Interviewer: The target is the PCI domain of Arabidopsis thaliana 26S proteasome non-ATPase regulatory subunit 13 homolog B.

Target sequence: FSEFYKNALLYLAYTSVDSLSESFKLDLAFDLSLSALLGENIYNFGELLAHPILKSLLGTNVEWLYHILQAFNHGDLVQYQELCRVHNASLSAQPALVENEKKLLEKINILCLIEIIFSRPAEDRTIPLSVIAERTKLSIEDVEHLLMKSLSVHLIEGILDQVNGTVYVSWAQP

Starting minibinder: MSHAEALREGFDLLRSRLESGRLDLTEVFEVFMRLGLTGEEFFNTFVKARAAAEPVLAEKRREKRRQ

A model of the two together, with the target as the first chain:
């Protein structure tokens, strides 16, 4: 997924979208979207969403994929869960999404964590684990696991205080 | 050093830091990288060490509550 995503964006950097057939644009936009969602170490969706190719999804039976990308871009776990509920039949018809449901949930939780961090004032770097738990709908133990995963993919750095139930975030990937 | 020895050292470090109640994530992760362990091995080792450290952490939380 990650290799396809990077190569396809590179191709589009040297190709006018206007030169492509509508069916090719739709197929490419669909494959780009799946590759971004499922790609290892892909946590930024703003560039893809700004690309004209992605507008090919709008007004089609796969428009829900555009809205899922928006939810990921905003770290909006609630919106993602609602889209999964409303569009369950369409998502269930996609083997790649069904097989990687846990991976998708982990990625949106990481993005939600990043959003929580950047929504706070820059001087407010100590975050109660309970705040994260409430926003992600995770137990405190699962929040600790989320923090370790986010560190392991180099999206955050910090100090975990398990006695006071806080994390000090010294750095996070914008 | 063997891979098994590196995992054991990583586990002992994580457990020790977790039992103190304060874990510098960046410091410990950098040690794991220097030991030649992956981010996945770091995460899996953390899960095990966290479970092992829980009795000590629970006592520290109880002590804090009394103060």
């Amino acid at each position: 997924f990650s290799e396809f995503y990077k190569n396809a964006l590179l191709y589009l950097a040297y190709t006018s979208v206007d030169s492509l057939s509508e069916s090719f644009k739709l197929d490419l936009a669909f494959d780009l979207s799946l590759s971004a969602l499922l790609g290892e170490n892909i946590y930024n969706f703003g560039e893809l969403l700004a690309h004209p190719i992605l507008k090919s999804l709008l007004g089609t039976n796969v428009e829900w994929l555009y809205h899922i990308l928006q939810a990921f871009n905003h770290g909006d776990l609630v919106q993602y869960q609602e889209l999964c509920r409303v569009h369950n039949a369409s998502l269930s018809a996609q083997p790649a999404l069904v097989e990687n449901e846990k991976k998708l949930l982990e990625k949106i939780n990481i993005l939600c964590l990043i959003e929580i961090i950047f929504s706070r004032p820059a001087e407010d770097r100590t975050i109660p684990l309970s705040v994260i738990a409430e926003r992600t709908k995770l137990s405190i133990e699962d929040v600790e696991h989320l923090l370790m995963k986010s560190l392991s993919v180099h999206l955050i750095e910090g100090i975990l205080d398990q006695v006071n139930g806080t994390v000090y975030v010294s750095w996070a990937q914008p | 050093m063997s891979h098994a020895e590196a995992l054991r050292e990583g586990f002992d470090l994580l457990r020790s830091r977790l039992e103190s109640g304060r874990l510098d994530l960046t410091e410990v992760f950098e040690v794991f990288m220097r030991l030649g362990l992956t981010g996945e091995e770091f995460f899996n080792t953390f899960v095990k060490a966290r479970a092992a450290a829980e009795p000590v952490l629970a006592e520290k939380r109880r002590e804090k509550r009394r103060q």

All structures and binding effects here are computed predictions, not experimental findings.

The first trial is K64H. The binder's Lys64 rests against target Val163 and hydrogen-bonds to Asn164. Does the binder attach better afterward?

Designer: No, it is predicted to attach about as before, so the parent sequence stays. Histidine keeps both contacts, which probably makes the two interchangeable here.

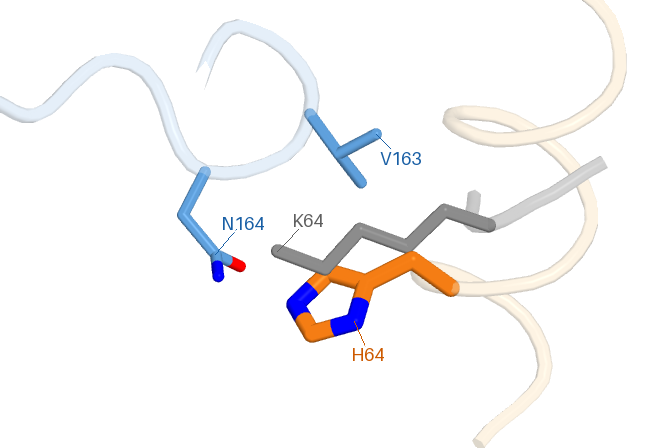
K64H, with the old side chain in gray, the new in orange, and target Val163 and Asn164 in blue. Only one of the repeated predictions is pictured each time, with dashes for its possible hydrogen bonds; the text follows the consensus of the predictions, so the two can differ.

Interviewer: The binder's Leu18, in helix 1, only grazes target Gln162. Verdict on L18Y?

Designer: Detrimental, the predictions say. Tyrosine hydrogen-bonds to target Glu144 and Gln162 and meets Leu160, but binder Leu23 and Phe46 lose contacts with the target's helix. The large ring may displace its neighbors.

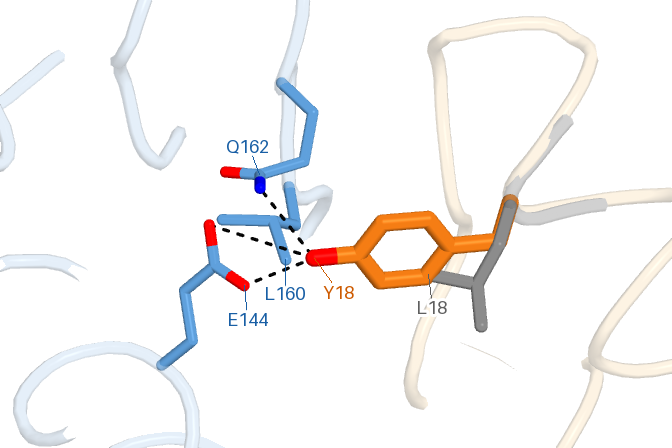
L18Y beside target Glu144, Leu160 and Gln162.

Interviewer: Binder Thr26 brushes target Leu151, Glu157 and Gly158, while binder Phe29 lies against Leu151 and Ser152. Does T26R with F29T push affinity up or down?

Designer: Neither direction, as modelled. Arginine forms a salt bridge with target Glu157, while threonine hardly reaches Leu151. A gain and a loss may cancel.

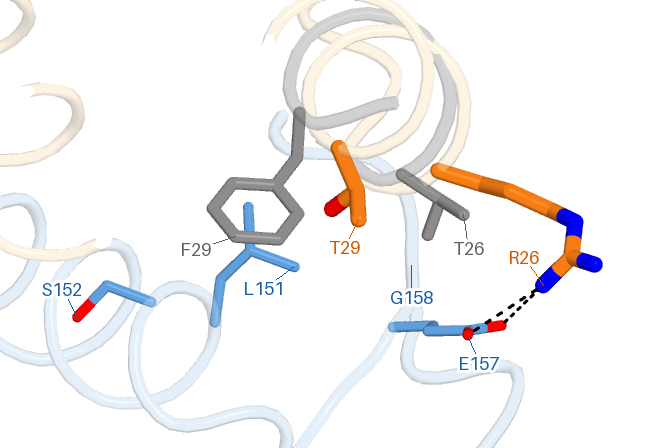
T26R and F29T with target Leu151, Ser152, Glu157 and Gly158.

Interviewer: The binder's loop residue Gly21 bonds backbone to backbone with target Gln162, and its Phe46 covers target Glu144, His145 and Met148. Would skipping G21N with F46W mean missing a better binder?

Designer: No, predicted binding declines. Asparagine adds a hydrogen bond to target Asp161 and tryptophan keeps the old ring's partners, but the binder's strand loses contact with target Ile159 and Met148. That may be the cost, and either replacement could cause it.

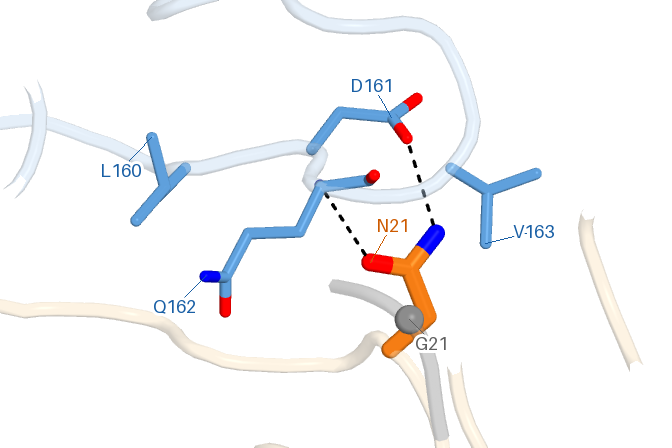
G21N near target Leu160, Asp161, Gln162 and Val163.

Interviewer: Back to binder Leu18 and its faint contact with target Gln162. Would L18I tighten or loosen the grip?

Designer: Tighten it, by prediction, so L18I enters the parent sequence. Isoleucine also only skims Gln162. Binder Leu23 gains contact with target Leu160, but does so in unimproved variants too, so the contacts leave this gain unexplained.

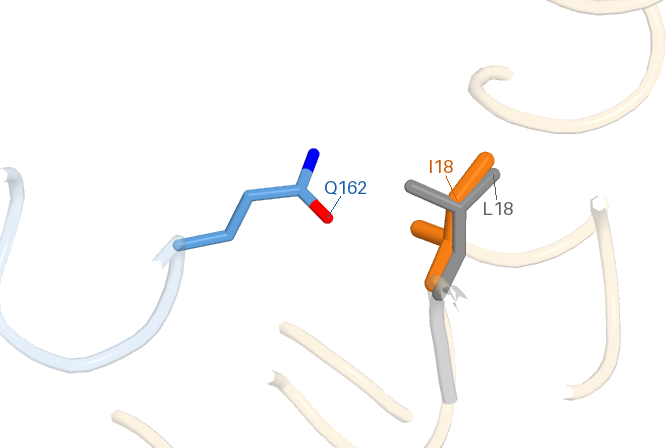
L18I next to target Gln162.

Interviewer: Next, L25M with K64H. Binder Leu25 touches target Met148, Leu151, Gly158 and Leu160, with a backbone bond to Gly158. Binder Lys64 meets target Val163 and Asn164. Does this variant attach better?

Designer: Yes, it is predicted to attach far better, and both replacements carry forward. Methionine trades target Leu151 for Ile159, and binder Thr26 gains a backbone hydrogen bond to target Gly158. Since K64H alone is neutral in the starting design, L25M is the likelier cause. Perhaps removing the branched leucine lets the backbone settle against the target's strand.

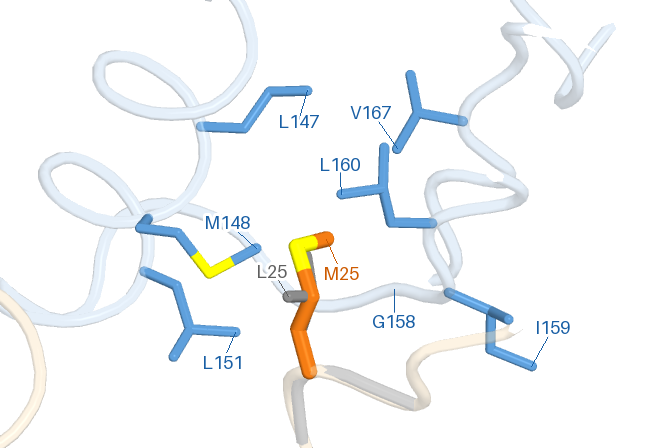
L25M among target Leu147, Met148, Leu151, Gly158, Ile159, Leu160 and Val167.

Interviewer: Binder Glu30 has no steady target contact, and binder Phe43 leans on target His145, Met148 and Lys149. Verdict on E30R with F43V?

Designer: Slightly beneficial in the predictions, and both join the parent sequence. Arginine just reaches target Glu157, while valine keeps His145 and Met148. A positive charge near that glutamate may help, but the trial cannot separate the two effects.

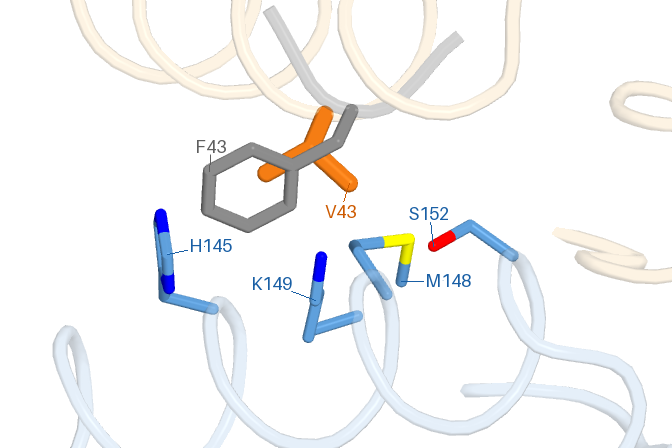
F43V facing target His145, Met148, Lys149 and Ser152.

Interviewer: Asp24, in the binder's strand, sits against target Ile159. Does D24V move affinity up or down?

Designer: Neither, it seems from the modelling. Valine keeps that contact, so a more hydrophobic side chain apparently adds little here.

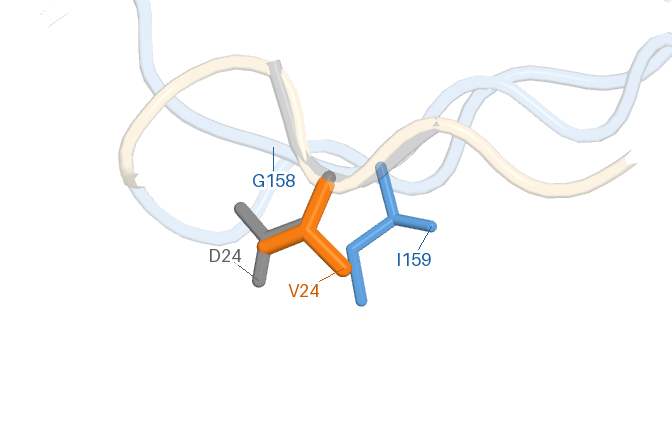
D24V alongside target Gly158 and Ile159.

Interviewer: Phe42, in the binder's helix 3, presses on target Met148 and Leu151. Would leaving out F42N mean missing a better binder?

Designer: No, binding is expected to decline. Asparagine scarcely reaches Met148, and binder Leu23 loses that target residue too. A small polar side chain probably covers this hydrophobic patch poorly.

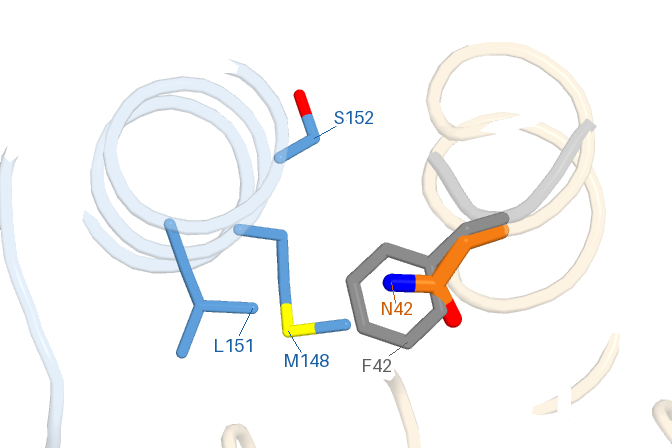
F42N opposite target Met148, Leu151 and Ser152.

Interviewer: Binder Val43 touches target His145 and Met148, and binder Arg61 hydrogen-bonds to the backbone of target Gln162. Would V43S with R61Q tighten or loosen the grip?

Designer: Likely neither, as computed. Serine meets target Met148 and Lys149, and glutamine preserves the hydrogen bond, which suggests that bond needs no positive charge.

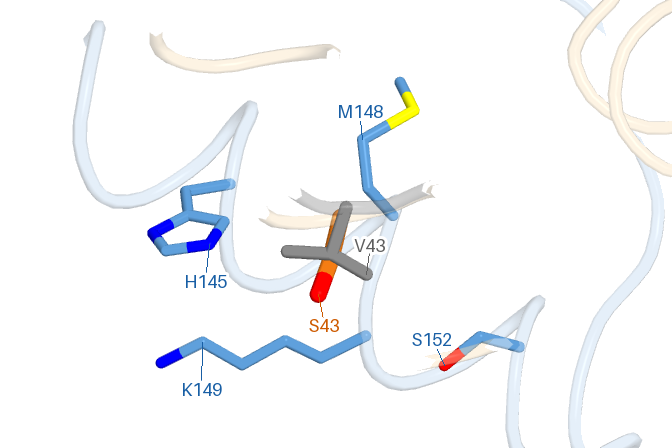
V43S with target His145, Met148, Lys149 and Ser152.

Interviewer: V43L with H64K changes that same valine, on target His145 and Met148, and the histidine beside target Val163 and Asn164. Does the binder attach better?

Designer: No, predicted attachment is about as before. Leucine touches target Met148, Lys149 and Ser152, and lysine keeps the bond to Asn164. Both positions seem tolerant.

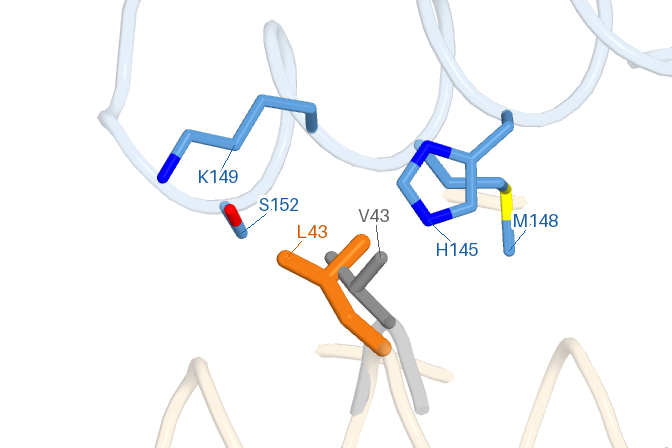
V43L against target His145, Met148, Lys149 and Ser152.

Interviewer: Binder Ile18 makes only glancing contact with target Gln162. Verdict on I18M?

Designer: Neutral, by prediction, so isoleucine stays. Methionine lies more fully against Gln162, but nonpolar contact with a polar residue may be worth little.

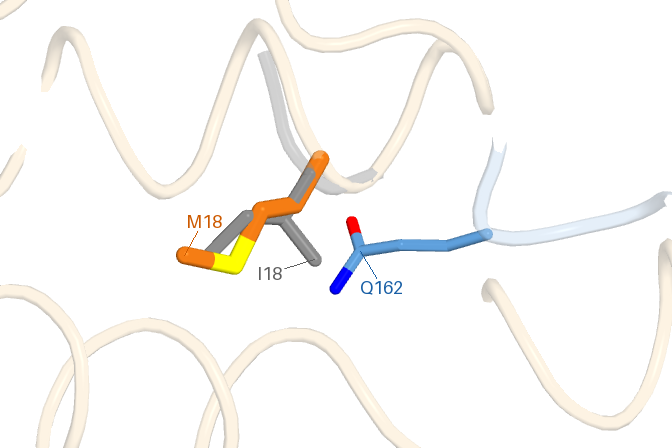
I18M beside target Gln162.

Interviewer: Binder Leu23 touches target Met148 and Leu160 and pairs with the latter's backbone. Binder Phe42 covers target Met148 and Leu151. Does L23Y with F42W push affinity up or down?

Designer: Neither direction, in the predictions. Those contacts persist, while tyrosine adds a hydrogen bond to target Gln162 and tryptophan one to the backbone of Met148. The new bonds may merely repay the cost of displacing water.

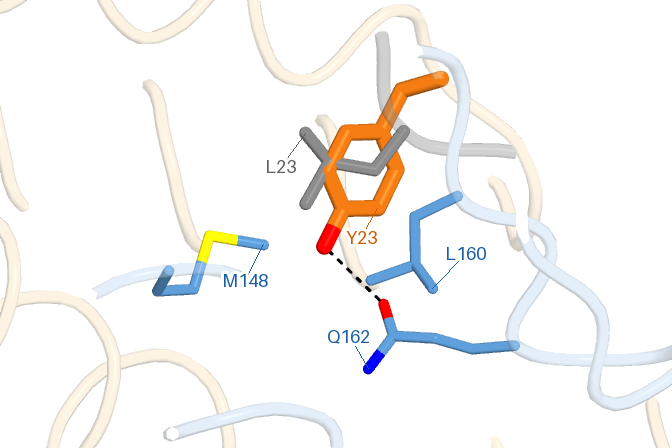
L23Y near target Met148, Leu160 and Gln162.

Interviewer: Neither Leu14 nor Asn44 of the binder steadily touches the target. Would dropping L14M with N44D mean missing a better binder?

Designer: No, it is predicted to bind about the same. Methionine reaches target Met148, while aspartate stays out of contact. The binder's Glu40 also approaches the target's own Glu40, and that repulsion might offset any gain.

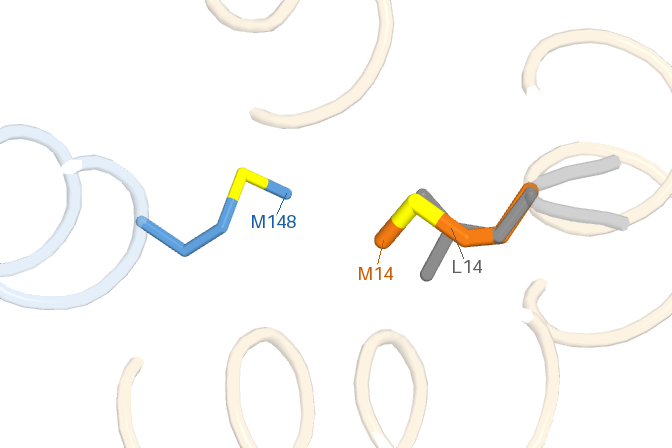
L14M with target Met148.

Interviewer: Binder Met25 nestles against target Met148, Gly158, Ile159 and Leu160, and bonds to the backbone of Gly158. Would M25G tighten or loosen the grip?

Designer: Likely neither, as modelled. The side-chain contacts vanish, and binder Phe29 and Phe42 lose target Leu151, yet the backbone bond survives. This suggests the earlier gain owes more to removing leucine than to methionine's own packing.

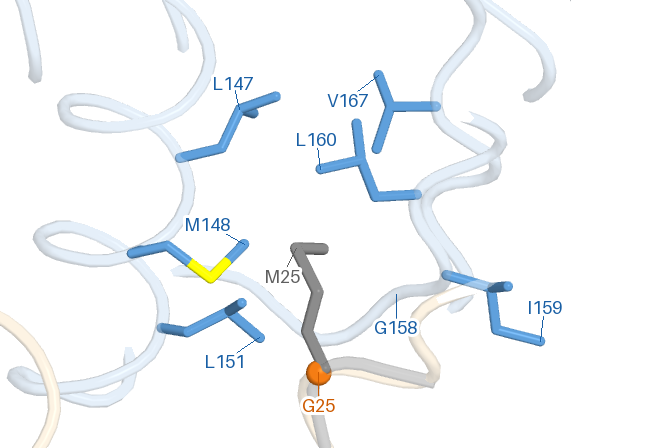
M25G amid target Leu147, Met148, Leu151, Gly158, Ile159, Leu160 and Val167.

Interviewer: Phe29, in the binder's helix 2, lies across target Leu151, Ser152 and His154. Verdict on F29Y?

Designer: Neutral, as computed. Tyrosine keeps those contacts and hydrogen-bonds to the backbone of Ser152. Its hydroxyl may be just as well satisfied by water.

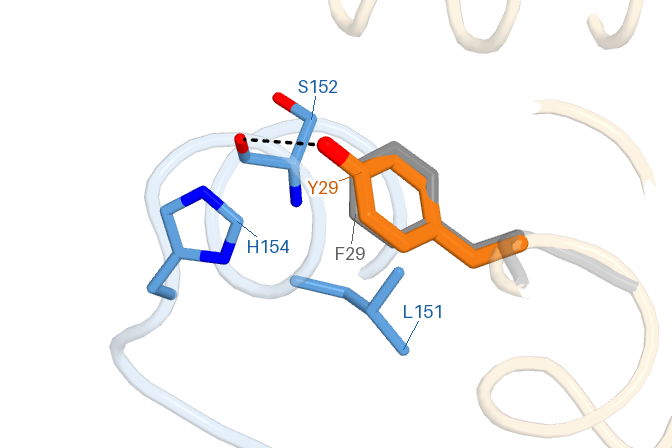
F29Y beside target Leu151, Ser152 and His154.

Interviewer: Which design ranks best overall?

Designer: The one carrying L18I, L25M, E30R, F43V and K64H. It is predicted to bind far better than the start, and its interface is modelled with confidence.

Final sequence: MSHAEALREGFDLLRSRIESGRLDMTEVFRVFMRLGLTGEEFVNTFVKARAAAEPVLAEKRREHRRQ

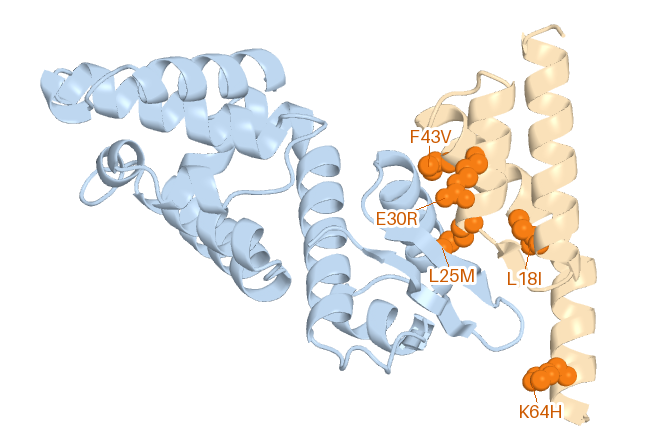
The final complex, with the target pale blue, the binder pale orange, and side chains that differ from the start as orange spheres.

Interviewer: What does this target want from a binder?

Designer: The predictions favor hydrogen bonds from binder residues 21, 23, 25 and 26 to the target's backbone at Gln162, Leu160 and Gly158. Beside these, they favor hydrophobic cover for target Met148 and Leu151, supplied by binder Leu23, Phe29, Phe42 and Phe46. The case for a large nonpolar ring is clearest at 42. Methionine appears preferable to leucine at 25, though glycine does about as well, and isoleucine or methionine suits 18.

Around that core, binder Arg50 forms a salt bridge with target Glu144, though no trial tests it. Binder positions 61 and 64 hydrogen-bond to target Gln162 and Asn164 and accept more than one polar side chain, while 43 tolerates a range of sizes.

The predictions disfavor asparagine at 42, tyrosine at 18, and G21N combined with F46W. Extra side-chain hydrogen bonds repeatedly bring no predicted gain, so they are a poor reason to disturb the backbone pairing or the packing around target Met148.